The target is a LytTR family transcriptional regulator DNA-binding domain-containing protein.

Target sequence: MSTLEIIAKLTSTFVQTHTSFIINMEHIREIGKNYVRLSNCENIIELPISRKFKTDALTKILMRKRDLF

Starting nanobody, numbered sequentially along the chain: QVQLVESGGGLVQPGGSLRLSCAASGFTGYIDLSAWFRQAPGKEREGVSWLDSDDGTTTYVDSVKDRFTISRHNANNTVYLQMNMLKPEDTAIYYCAAFFTYSSSSGAPGEFYWGQGTQVTVSS

All structures and effects on binding are computed estimates that have not been tested experimentally.

## Mutant 1

If the binder is given D to E at position 32, S to T at 105 and G to S at 110, it is predicted to bind far worse. The mutant cannot be placed reliably on the target. Originally, binder D32 forms a salt bridge with target K54, and binder G110 makes a backbone hydrogen bond to target I31. A longer acid or an added side chain could disturb either.

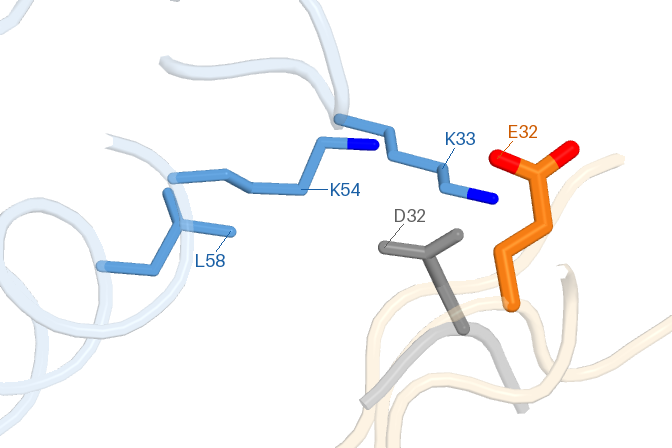
D to E at binder position 32 near target K33, K54 and L58, with the old side chain gray, the new one orange and target residues blue. Here and below, any dashes link polar atoms that lie close in one sampled model; some don't hold up in repeat predictions, and the text doesn't count them.

## Mutant 2

The replacements are F to R at position 99 and S to D at 105, and the predicted hold on the target is looser. No dependable complex emerges. Binder F99, in CDR3, normally rests against target I31 and G32, a surface probably ill suited to a charged arginine.

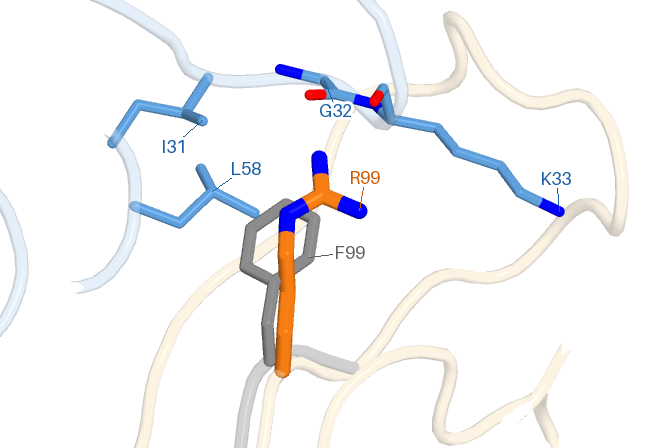
F to R at position 99, overlaid on the earlier pose beside target I31, G32, K33 and L58.

## Mutant 3

As a result of L to W at position 33, G to F at 107 and F to M at 112, predicted affinity increases. Binder L33 in CDR1 lies only against target L58, whereas W33 spans helical T55, L58 and L62 and hydrogen-bonds to T55. This wider coverage plausibly outweighs binder M112 losing target I31 and binder D54 losing its salt bridge to target K54. Binder F107 only grazes the target. This becomes the best design so far.

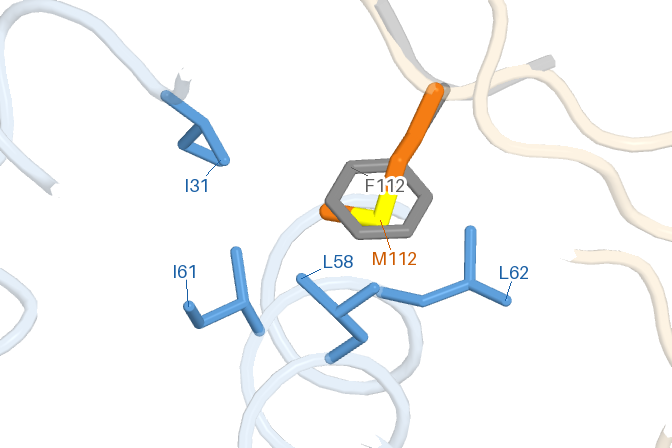
F to M at position 112, with target I31, L58, I61 and L62.

## Mutant 4

What S to D at position 106 and M to F at 112 do is leave predicted binding about as it was. Binder D106 adds a salt bridge to target K33, and binder F112 reaches target I31 and K65. However, binder W33 trades its contacts with target T55 for packing against T59, so gains and losses may cancel. Mutant 3 is retained.

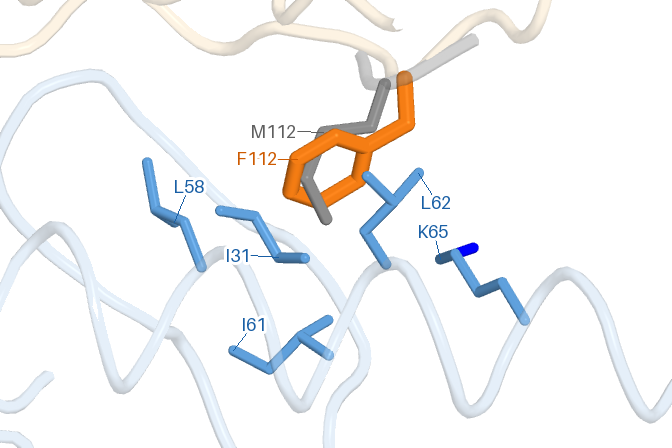
M to F at position 112, with target I31, L58, I61, L62 and K65.

## Mutant 5

The binder is modified through D to G at position 54, F to G at 107 and P to G at 109, and its computed affinity falls. Binder position 54 loses its salt bridge to target K33, and position 109 no longer sits firmly against target E30. The glycines may also make the loops more flexible and costlier to order.

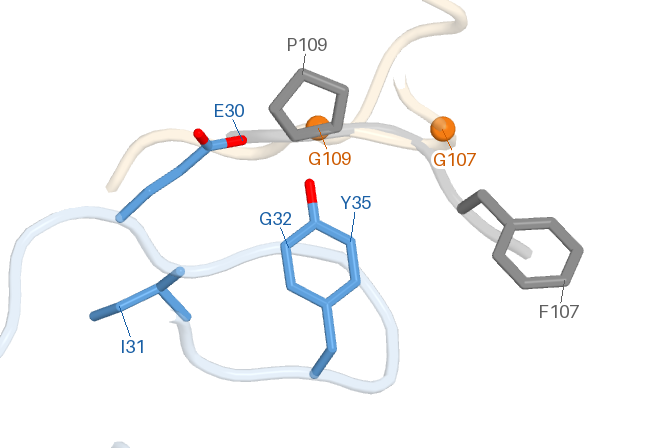
P to G at position 109 and F to G at 107, with target E30, I31, G32 and Y35.

## Mutant 6

Given F to I at position 99, A to D at 108 and P to N at 109, the binder is predicted to bind worse. The smaller I99 loses target I31, while binder positions 108 and 109 release target K33 and E30. The binder shifts, breaking its D32 salt bridge to target K54 and its W33 contacts with target T55. This suggests that CDR3 helps position CDR1.

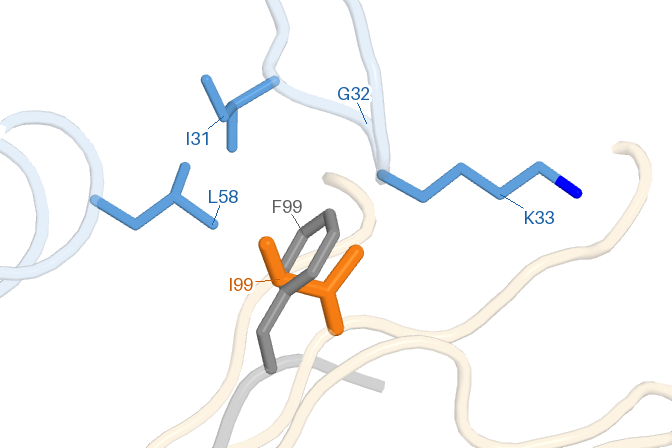
F to I at position 99, with target I31, G32, K33 and L58.

## Mutant 7

With F to M at position 99, S to E at 104 and F to K at 107, the modeled hold is far looser. The binding orientation becomes uncertain. The mutant gives up the ring that covers target I31, G32 and L58, and alters a serine involved in a backbone hydrogen bond with target K33. Which change matters most is unresolved.

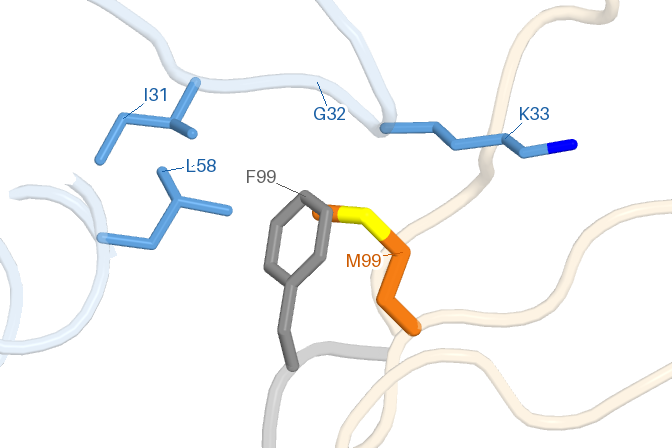
F to M at position 99, with target I31, G32, K33 and L58.

## Mutant 8

Following D to Y at position 32 and W to Q at 50, predicted affinity decreases sharply. No trustworthy arrangement is found. Tyrosine cannot reproduce the salt bridge to target K54. Glutamine can form hydrogen bonds, but lacks the broad ring with which binder W50, in CDR2, covers target T55 while bonding to T59.

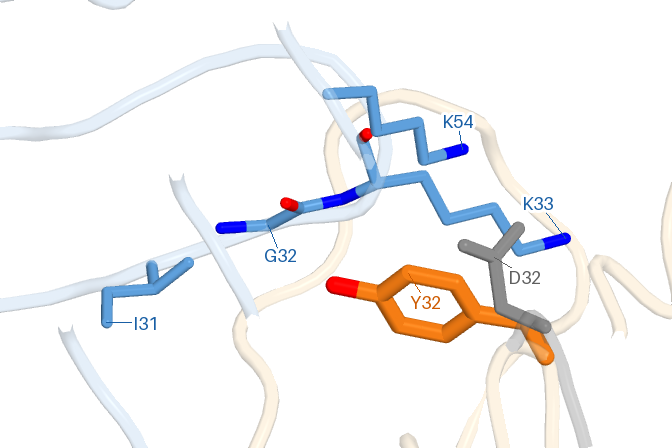
D to Y at position 32, with target I31, G32, K33 and K54.

## Mutant 9

The effect of W to F at position 33, S to P at 106 and M to F at 112 is to reduce predicted binding. Lacking the indole nitrogen, binder F33 makes no hydrogen bond to target T55, and it also misses L62. Binder P106 loses a backbone hydrogen bond to target N34. New links from binder F107 to target Y35 and from binder E111 to target K65 apparently fail to compensate.

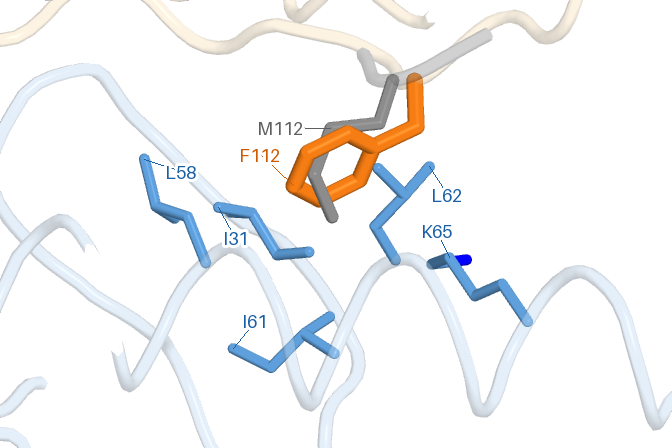
M to F at position 112, with target I31, L58, I61, L62 and K65.

## Mutant 10

The binder is altered through D to E at position 32, T to W at 57 and G to Y at 110, and its expected affinity falls. Although still acidic, binder E32 loses the salt bridge to target K54. Binder Y110 leans on target I31 without the backbone hydrogen bond, and binder W33 loses its bond to target T55. These losses seem to outweigh new packing between binder W57 and target R51.

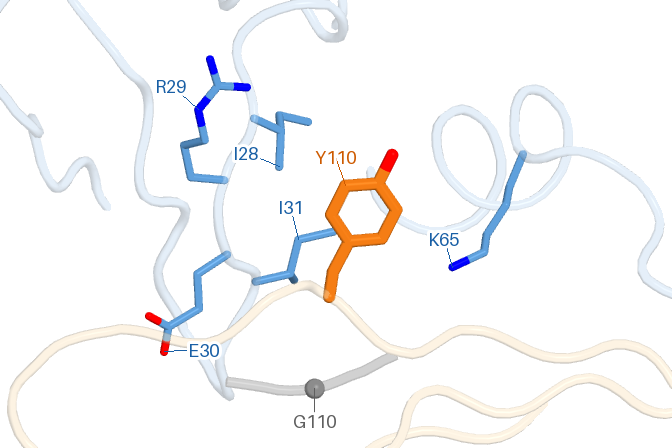
G to Y at position 110 near target E30, I31 and K65, with the old binder overlaid on the new pose.

## Mutant 11

If the binder receives D to T at position 55, G to K at 110 and Y to W at 113, it is expected to bind much worse. Its position on the target is unresolved. Threonine cannot keep the salt bridge to target R51, and lysine may crowd the close backbone approach to target I31, consistent with the other replacements of binder G110.

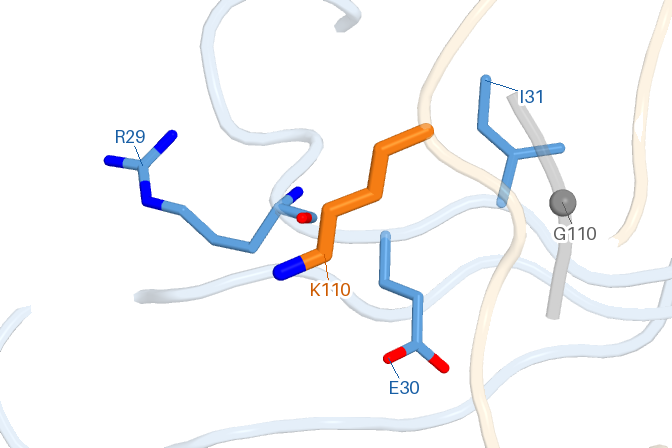
G to K at position 110, overlaid on the earlier pose beside target R29, E30 and I31.

## Mutant 12

The changes are F to Y at position 99, S to G at 105 and A to L at 108, and the predicted grip is looser. Binder Y99 loses target I31 and G32 and only brushes L58, so even an added hydroxyl may be unwelcome here. Binder L108 lacks the backbone bond to target K33, and binder W33 again separates from target T55.

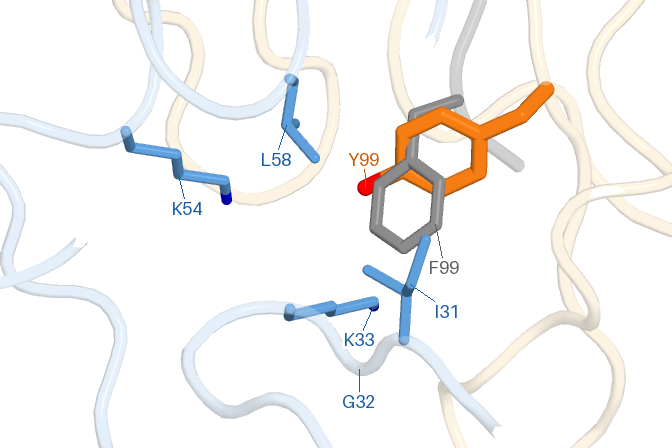
F to Y at position 99, with target I31, G32, K33, K54 and L58.

## Mutant 13

As a result of D to E at position 52 and M to L at 112, computed affinity increases. Binder position 52 touches the target only lightly before and after. Binder L112 keeps target I61 and L62 but loses L58. The contacts do not explain the gain, though leucine may fit this hydrophobic helix face with less flexibility than methionine. This is now the best design so far.

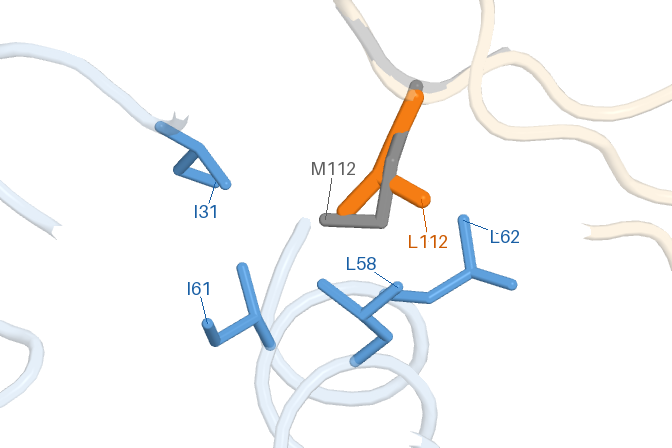
M to L at position 112, with target I31, L58, I61 and L62.

## Mutant 14

What W to V at position 33 and P to V at 109 do is greatly reduce predicted binding. The complex cannot be modeled convincingly. Valine is probably too short to span target L58 and L62 and cannot donate a side-chain hydrogen bond to T55. The proline resting against target E30 is also gone.

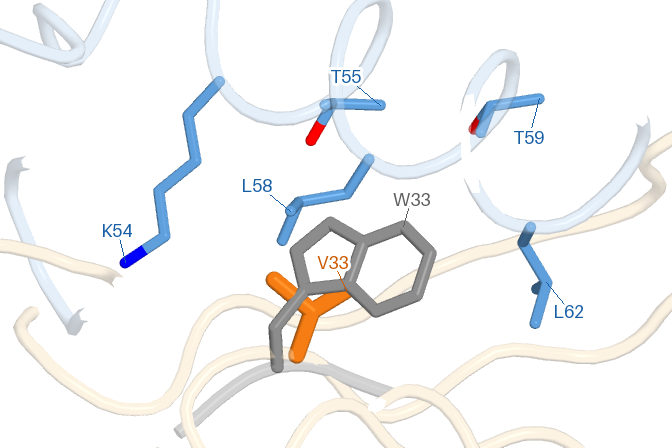
W to V at position 33, overlaid on the earlier pose beside target T55, L58 and L62.

## Mutant 15

The binder is modified through W to L at position 33, E to D at 52 and F to G at 107, and its predicted affinity falls. These reversions let binder D52 and D54 form salt bridges with target K54. However, binder L33 reaches only target L58, and binder G107 loses a backbone hydrogen bond to target Y35. The added charge pairs appear to be worth less than the lost contacts.

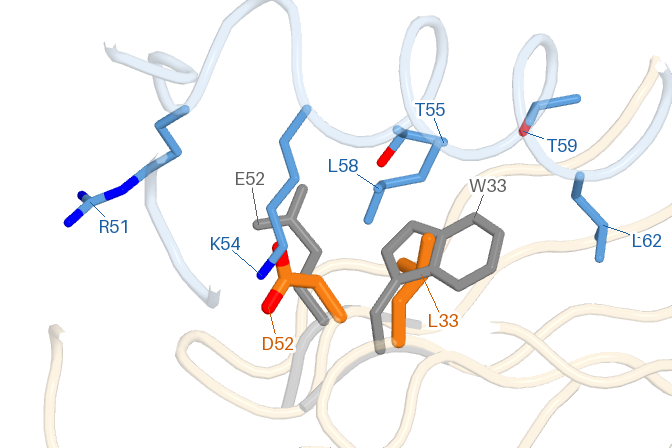
W to L at position 33 and E to D at 52, with target K54, T55, L58 and L62.

## Mutant 16

Given D to P at position 54, F to Y at 107 and Y to G at 113, the binder is predicted to bind far worse. Binder Y107 preserves the backbone bond to target Y35, but binder P54 cannot pair with target K33, and binder F99 loses target L58. Proline and glycine may also alter the loops, since these contact changes alone hardly explain so large a drop.

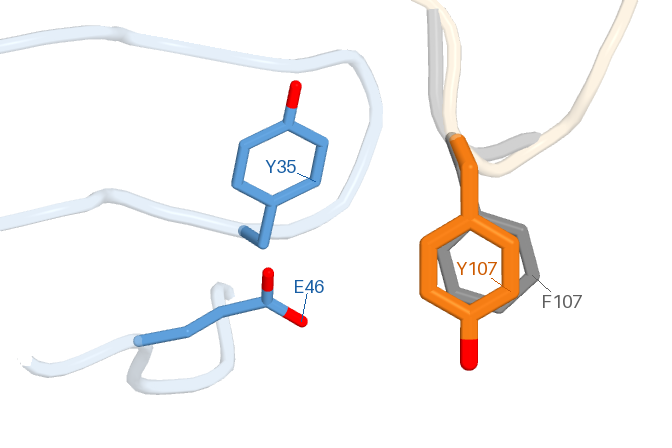
F to Y at position 107, with target Y35 and E46.

## Mutant 17

With D to W at position 55, F to I at 100 and E to D at 111, the modeled hold is tighter. Binder W55 replaces a salt bridge to target R51 with packing, possibly a cation–π interaction. Binder D111 gains a salt bridge to target K65, while binder I100 makes no lasting contact. Together these changes apparently outweigh lost backbone bonds to target K33 and N34. This becomes the best design so far.

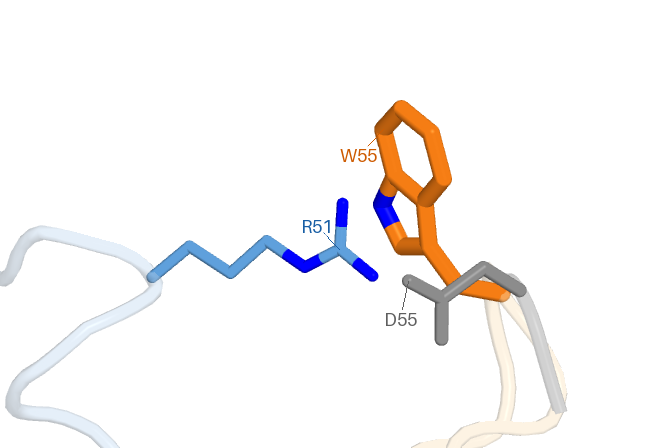
D to W at position 55, with target R51.

## Mutant 18

Following F to R at position 99 and Y to F at 113, predicted affinity decreases steeply. No reliable complex is obtained. Binder Y113 only skims target L62, so the likelier cause is the charge introduced against target I31 and G32, as in mutant 2.

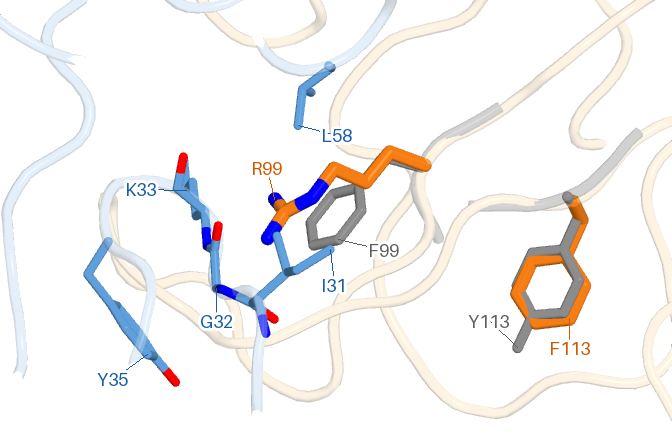
F to R at position 99 and Y to F at 113, overlaid on the earlier pose beside target I31, G32, Y35 and L58.

## What the predictions favor

Mutant 17 is the best design overall, with far better predicted binding than the start. It carries the replacements of mutants 3, 13 and 17, giving binder W33, E52, W55, I100, F107, D111 and L112.

Final sequence: QVQLVESGGGLVQPGGSLRLSCAASGFTGYIDWSAWFRQAPGKEREGVSWLESDWGTTTYVDSVKDRFTISRHNANNTVYLQMNMLKPEDTAIYYCAAFITYSSSSFAPGDLYWGQGTQVTVSS

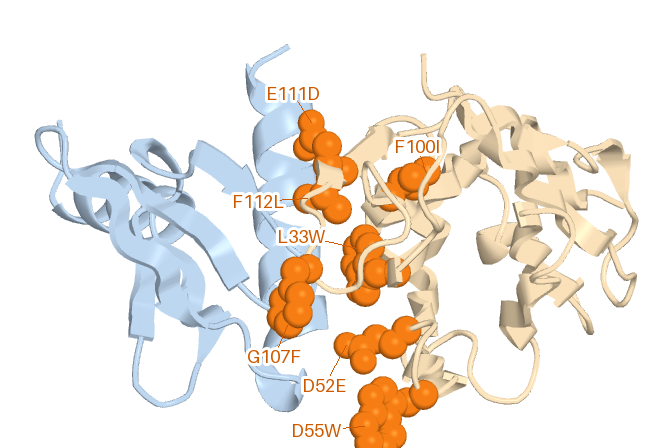
The final complex, with the target pale blue, the binder pale orange and side chains that differ from the start as orange spheres.

Because replacements always come in groups, individual preferences are inferences. The predictions favor hydrophobic coverage of the helical surface formed by target L58, I61, L62 and M63, supplied by binder W33, F37, A97, L112 and W114. Tryptophan suits binder positions 33 and 50, where it combines packing with hydrogen bonds to target T55 and T59. Position 112 accepts several hydrophobic residues, with leucine in the best design.

Along target E30, I31 and G32, the predictions favor binder F99, P109 and G110, which provide a nonpolar ring, a rigid backbone and room for backbone pairing. Around the edge, aspartates at binder positions 32, 54 and 111 meet target K54, K33 and K65, while binder W55 covers target R51.

The predictions argue against shrinking binder W33 or W50, replacing F99 or P109, adding a side chain at 110, lengthening D32 and removing the acid at 54. Extra salt bridges are not expected to make up for lost packing at the center of the interface.